The target is a bacterial protein containing a polymerase nucleotidyl transferase domain. Its sequence is: MTDRLTIDREALAAFCRSNGIRKLSLFGSALRDDFGPESDVDVLVEFEEGVRPSLLTLAGLEARLRPFFGGRRVDLGRPEDLHPALADRIMRSAERQYERA

The starting design is a 72-residue minibinder: SEEEEKRGFRRLFLFLLRQYYSEEGLKRSYKRKNPGASDAAFYAALEHVMEKVFRSYKSDPANLPRNMREIQ

Computed backbone of the complex, before any changes:
């Protein structure tokens, strides 16, 4: 778990369930030592089977996620959005914040 | 610079966006899914979409038609 962020887990879980998110994880700068108060939060999401949000829908989710991360700008990515050369590493090192039971 | 590249891409993005979509249609769809969102919130979200499409375009320009179709 990332020490530099305090996240309301119950509220995040409710948000994820309501939006068809099966798994939500942190990656990128949020996991590094240089993560600061002005850093964006890189978030990896996996949606439930059959849920395929548009890019504009994803941008709306990004905006609605900001309160969970201290109002920081959120950059949502899906596994298919990851560069192929980096995808395995990112997926292995990502820190899970929510996963559907 | 990346900022100069982004400014150039923004012009292309807006040109293409108007070929694929009605701006008012995109705004209505956004506000339906995000109750209470202002016009400013919509344009900020659209800027975020442009930034993601720009990154995908830099990775492989062939992504652009697909990404434009995925906006709504």
């Amino acid at each position: 778990m990332t020490d530099r962020l305090t996240i309301d887990r119950e509220a995040l879980a409710a948000f994820c369930r309501s939006n068809g998110i099966r798994k939500l994880s942190l990656f990128g700068s949020a996991l590094r030592d240089d993560f600061g108060p002005e850093s964006d939060v890189d978030v990896l999401v996996e949606f439930e089977e059959g849920v395929r949000p548009s890019l504009l829908t994803l941008a709306g989710l990004e905006a609605r996620l900001r309160p969970f991360f201290g109002g920081r700008r959120v950059d949502l990515g899906r596994p298919e959005d990851l560069h192929p050369a980096l995808a395995d590493r990112i997926m292995r090192s990502a820190e899970r914040q929510y996963e559907r039971a | 610079s990346e900022e100069e590249e982004k400014r150039g891409f923004r012009r292309l993005f807006l040109f293409l966006l108007r070929q694929y979509y009605s701006e008012e249609g995109l705004k209505r769809s956004y506000k339906r899914k995000n109750p209470g969102a202002s016009d400013a919130a919509f344009y900020a979200a659209l800027e975020h979409v442009m930034e993601k499409v720009f990154r995908s375009y830099k990775s492989d320009p062939a992504n652009l038609p697909r990404n434009m179709r995925e906006i709504q």

The site centres on a target helix bearing L55, L56, T57, G60 and E62, with S54 in the loop before it and D75 and L76 on a nearby strand. All structures and effects on binding described here are computer predictions, not laboratory measurements.

## Trial 1: V49F+V53A+S59H

In the binder's third helix, V49 packs against target L55 and L56, V53 grazes target L55, and S59 grazes target H83. How does V49F+V53A+S59H compare with the starting design?

It is predicted to bind far worse, with no reliable placement on the target. Phenylalanine may crowd the two leucines, though any of the three substitutions could be responsible.

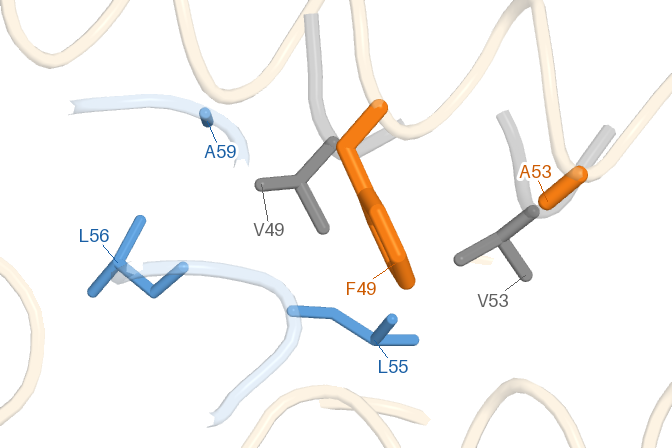
V49F and V53A beside target L55, L56 and A59, with old side chains gray, new ones orange and target residues blue. The close-ups each come from a single predicted structure, whose polar contacts are dashed; only those that persist from model to model count as bonds in the text.

## Trial 2: I71Y

Binder I71, in the closing loop, hydrogen-bonds through its backbone to target S54 and to the backbone of target L56. Should I71Y be kept or cut?

Cut it: predicted binding falls sharply, and the pose becomes uncertain. Tyrosine has the same backbone groups, so its bulky ring probably keeps the loop from settling where those bonds form.

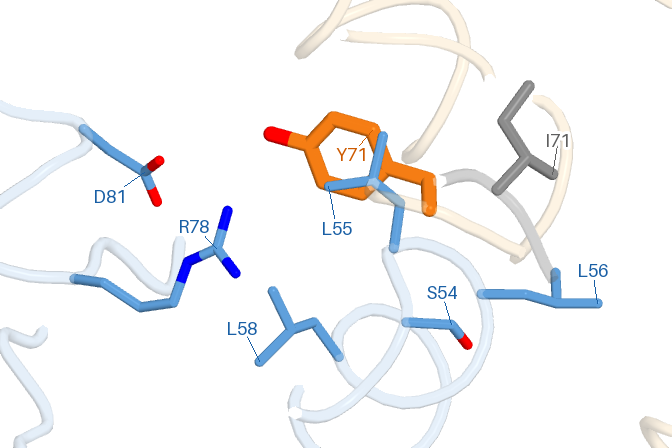
I71Y overlaid on the earlier pose, near target S54, L55 and L56.

## Trial 3: N34Y+I71H

Binder N34, in a loop, lightly touches target G60 and R64, while I71 makes its backbone bonds. Is N34Y+I71H likely to strengthen binding?

No, a large loss is predicted, without a dependable pose. A ring at 71 may again be the trouble, but N34Y could contribute.

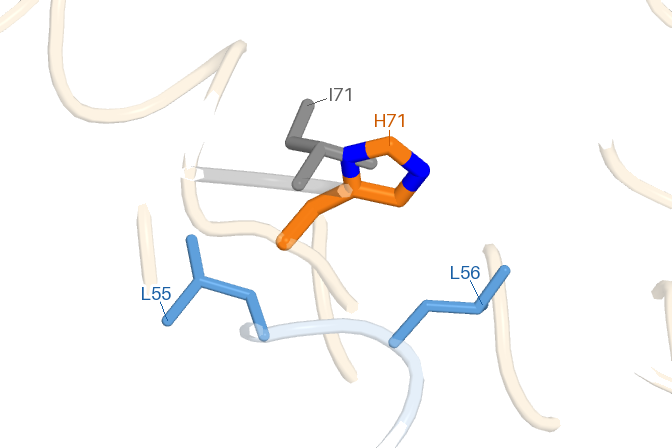
I71H overlaid on the earlier pose, near target L55 and L56.

## Trial 4: L26Y

Binder L26, in the second helix, packs against target L56. Does L26Y weaken or strengthen the association?

It greatly weakens the modelled association, leaving no clear binding position. The space beside target L56 seems to suit leucine better than a longer, rigid ring with a polar tip.

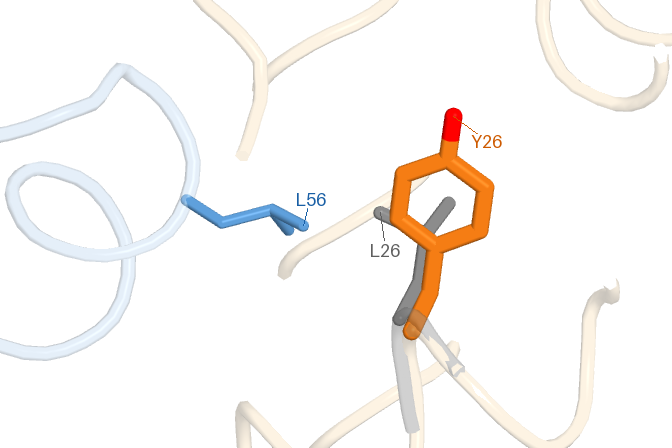
L26Y next to target L56.

## Trial 5: L26E+V49T+E70I

Binder L26 and V49 both contact target L56. V49 and E70, in the fourth helix, pack against target L55, and E70 also bonds to it backbone to backbone. How does L26E+V49T+E70I compare with the starting design?

Its computed binding is far worse, and its pose unresolved. A charge and a hydroxyl beside the target's leucines are plausible causes, since polar groups are costly to bury. The effect of E70I cannot be separated out.

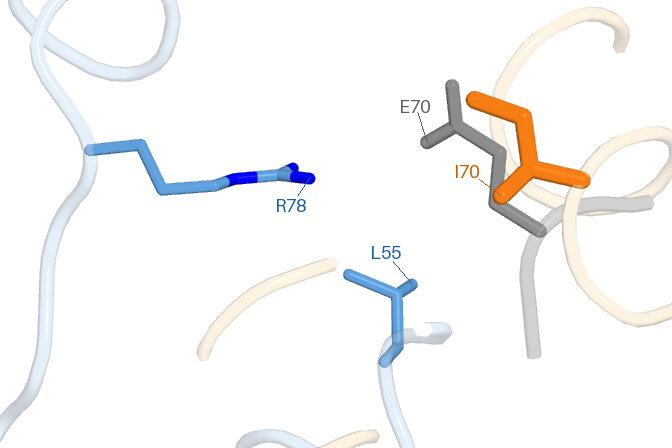
E70I overlaid on the earlier pose, near target L55 and R78.

## Trial 6: S59I+P65F

Binder S59 only brushes target H83, and P65, in the fourth helix, has no lasting target contact. Is S59I+P65F worth keeping?

Yes, predicted binding improves, and this becomes the best design so far. I59 packs against target H83 and P84, whose rings offer surface to a larger nonpolar side chain. F65 makes no lasting contact either, though it could help indirectly.

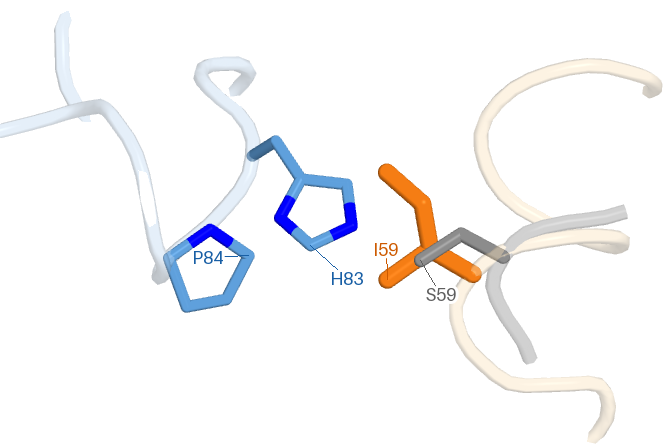
S59I beside target H83 and P84.

## Trial 7: Y30L+R55Q

Binder Y30, in the second helix, lies against target L56 and G60. Binder R55, in the third, forms a salt bridge with target D75. Is Y30L+R55Q likely to bind more tightly?

No, it is expected to bind much more weakly, and no trustworthy pose emerges. Leucine may cover the flat surface at glycine poorly, and neutral glutamine cannot form a salt bridge. Either could matter.

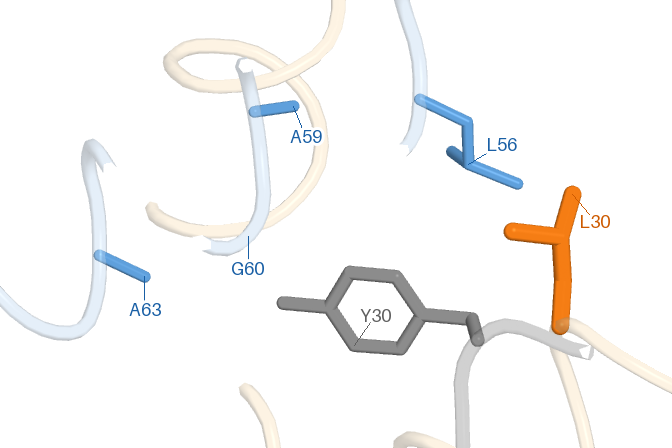
Y30L overlaid on the earlier pose, near target L56, A59, G60 and A63.

## Trial 8: N67L

Binder N67, in the fourth helix, now packs against target L55. Does N67L weaken or strengthen the association?

It does neither in the prediction, and is not carried forward. L67 packs against the same leucine, so extra hydrophobicity here apparently adds little by itself.

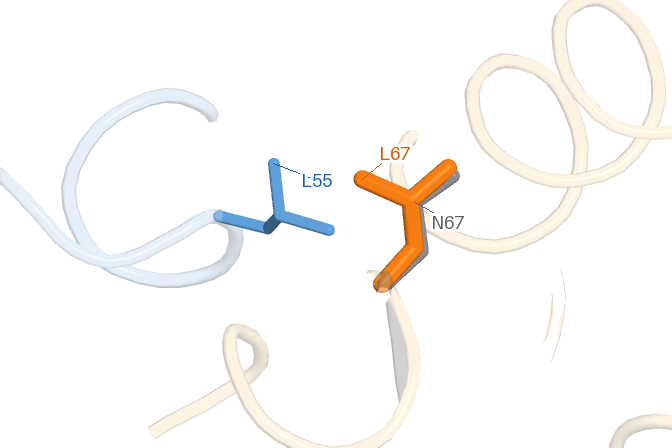
N67L next to target L55.

## Trial 9: K33F+E70K+I71L

Binder K33, in the second helix, hydrogen-bonds to target T57, while E70 and I71 make backbone bonds to target S54, L55 and L56. How does K33F+E70K+I71L compare with the best design so far?

It is predicted to bind far worse. F33 packs against target T57 and L61 but loses the hydrogen bond. The bonds to target L55 and L56 survive, while the one to S54 goes. Lost hydrogen bonds may explain the drop, and K70 may also be repelled by nearby target R78.

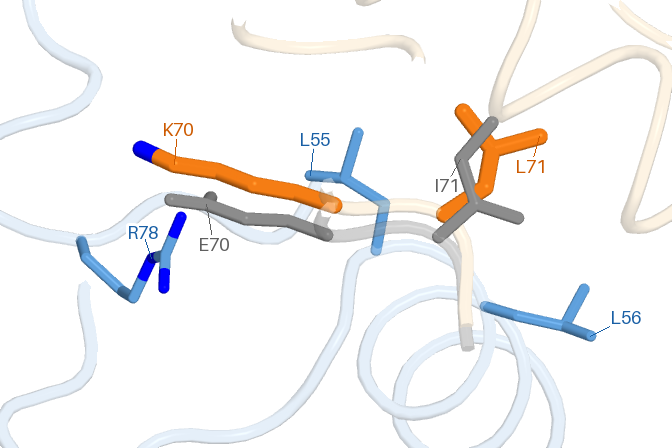
I71L and E70K near target L55, L56 and R78.

## Trial 10: Y20R

Binder Y20, in the first helix, makes no persistent contact with the target. Should Y20R be kept or cut?

Keep it: computed binding improves, making this the best design so far. R20 has no persistent contact either, so the contacts do not explain the gain. An effect on the binder's own fold is possible.

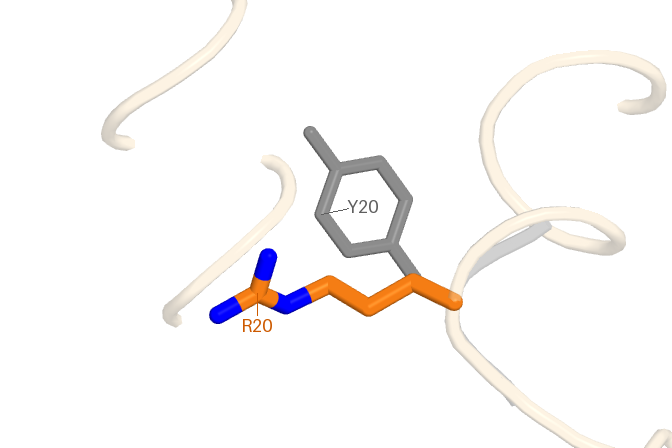
Y20R, with no target residue close enough to draw.

## Trial 11: L26P+K33I+E70Q

Binder L26 packs against target L56, K33 bonds to target T57, and E70 to the backbone of target L55. Is L26P+K33I+E70Q likely to strengthen binding?

No, predicted binding weakens. P26 only skims target L56, and I33 trades the hydrogen bond for packing. Q70 keeps its backbone bond, packs against target L55 and bonds to target R78.

Elsewhere, binder I71 gains packing on target L56 but loses its bond to S54, binder Y30 leaves target G60, and binder R66 approaches the like charge of target R78. Proline may distort the second helix, with the losses outweighing the new contacts.

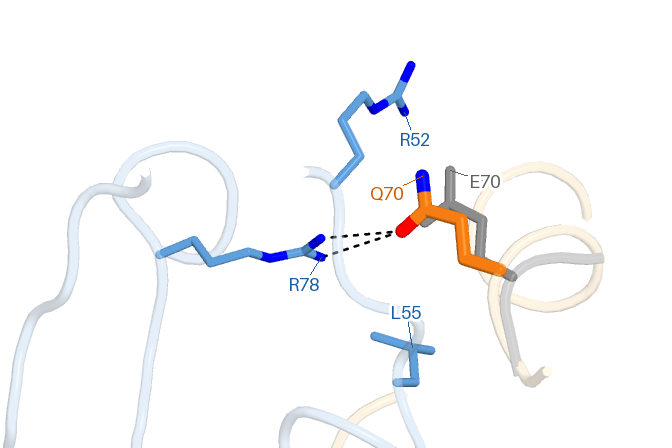
E70Q near target R52, L55 and R78.

## Trial 12: Y30F+K52R+Q72D

Binder Y30 covers target L56 and G60, and the terminal Q72 brushes target S54. Binder K52, in the third helix, forms salt bridges with target E62 and D75 and bonds to the backbone of L76. Does Y30F+K52R+Q72D weaken or strengthen the association?

It weakens the modelled association greatly, and the binder shifts. R52 keeps target E62 and L76 but exchanges D75 for D81. F30 only grazes target L56, D72 has no stable contact, and binder F42 and N67 lose their packing on target L56 and L55, respectively. Even conservative substitutions can apparently pull the binder off these leucines.

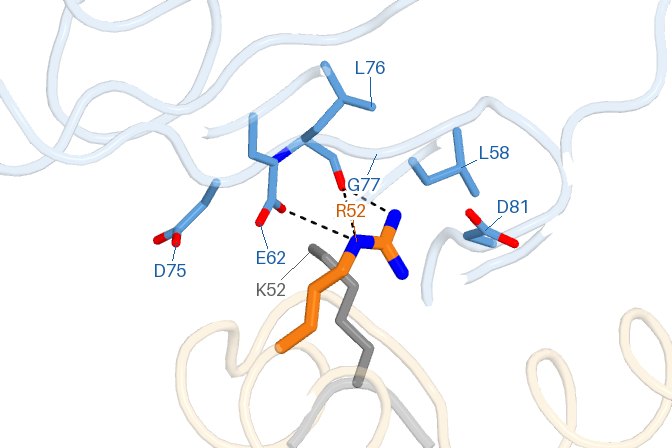
K52R among target E62, D75, L76 and D81.

## Trial 13: L26K+N67I+E70D

Binder L26 rests on target L56, N67 rests on target L55, and E70 bonds to that residue's backbone. How does L26K+N67I+E70D compare with the best design so far?

Expected binding is far worse, with no convincing pose. Lysine puts a charge against a leucine, and isoleucine and aspartate may suit the fourth helix poorly. Their effects cannot be told apart.

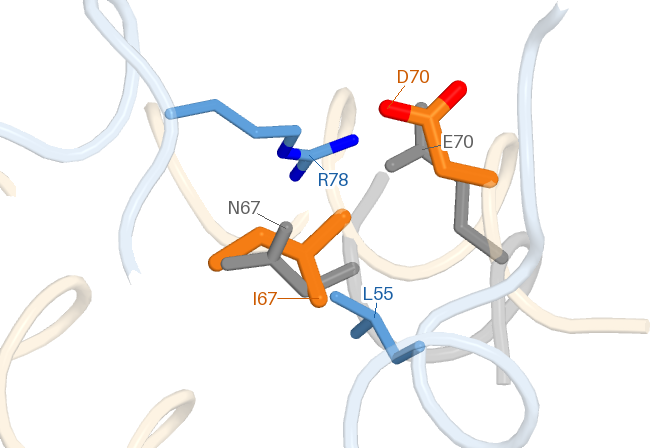
E70D and N67I near target L55 and R78.

## Trial 14: A45G+K52F

Binder A45, in the third helix, lightly touches target L56 and A59, while K52 engages target E62, D75 and L76. Is A45G+K52F one to keep?

No, predicted binding drops steeply, and the binder cannot be placed reliably. Phenylalanine can make none of lysine's polar bonds, a likely cause, and glycine may also loosen the helix.

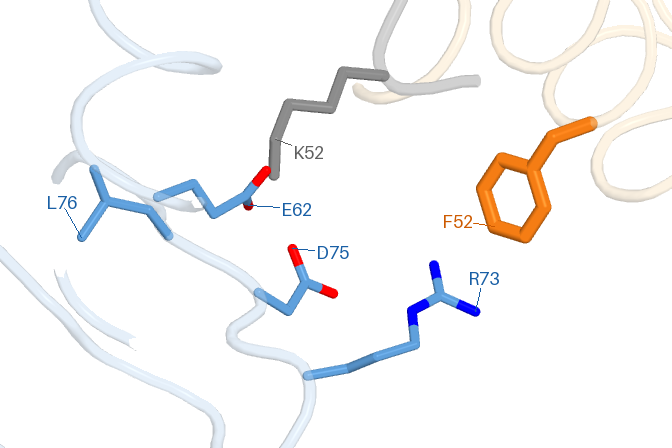
K52F overlaid on the earlier pose, near target E62, R73, D75 and L76.

## Trial 15: L26D+E70K

Binder L26 contacts target L56, and E70 bonds to the backbone of target L55. Is L26D+E70K likely to strengthen binding?

No, the prediction is a large loss. D26 still contacts target L56, and K70 keeps the backbone bond and packs against target L55. However, binder Y30 comes off target L56, and binder I71 loses its bond to target S54. A charge beside L56 may disturb the packing, although both variants with K70 fare badly and lose the S54 bond.

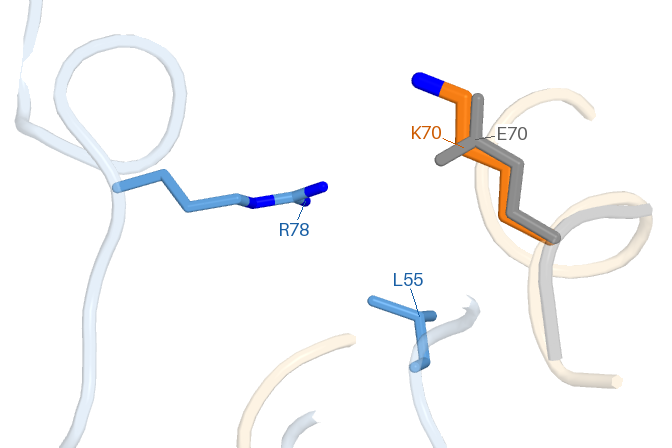
E70K near target L55 and R78.

## Trial 16: H48R+N67L+E70L

Binder H48, in the third helix, hydrogen-bonds to target E62. Binder N67 packs against target L55, and E70 bonds to its backbone. Does H48R+N67L+E70L weaken or strengthen the association?

It strengthens the predicted association, and all three substitutions are kept. R48 forms salt bridges with target E62 and D75, as suits a long, positive side chain. L67 and L70 both pack against target L55, and the backbone bond remains. Since N67L alone made little difference earlier, the gain may come from R48, L70 or the combination.

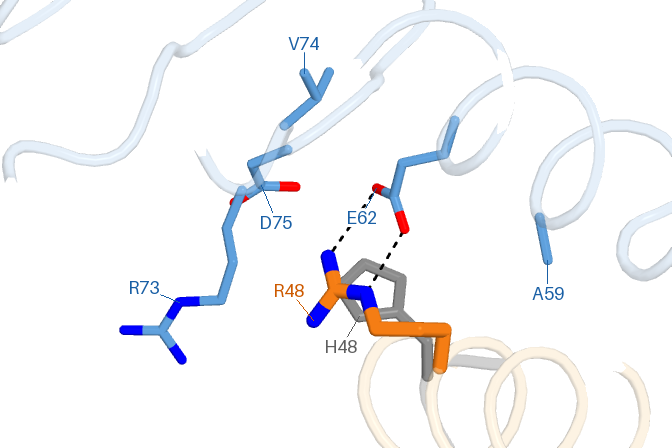
H48R near target E62, R73 and D75.

## What the target asks of a binder

The best design overall carries Y20R+H48R+S59I+P65F+N67L+E70L. It has a confidently modelled interface and is predicted to bind far better than the start: SEEEEKRGFRRLFLFLLRQRYSEEGLKRSYKRKNPGASDAAFYAALERVMEKVFRSYKIDPANLFRLMRLIQ

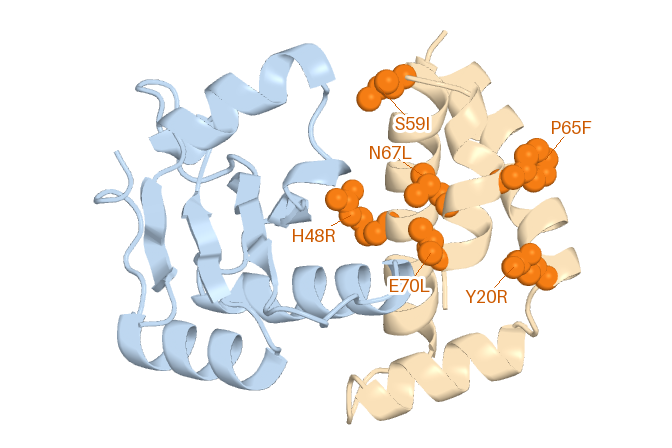
The final complex, with the target pale blue, the binder pale orange and side chains that differ from the start as orange spheres.

The predictions favor a close, largely nonpolar fit around target L55 and L56. Binder L26, Y30, F42 and V49 surround L56, while V49, L67 and L70 cover L55. The binder's backbone at 70 and 71 bonds to target S54, L55 and L56, with isoleucine the preferred side chain tried at 71.

They also favor positive side chains at binder 48, 52 and 55, facing the acidic patch of target E62 and D75. At the edges, the best design has K33 bonding to target T57 and nonpolar I59 against target H83. R20 and F65 have no steady target contact, and their roles remain unexplained.

The clearest thing to avoid is tyrosine at binder 26 or 71, each a large predicted loss alone. Evidence from combined substitutions also argues against charge or proline at 26, replacing Y30, V49 or K52, and lysine at 70.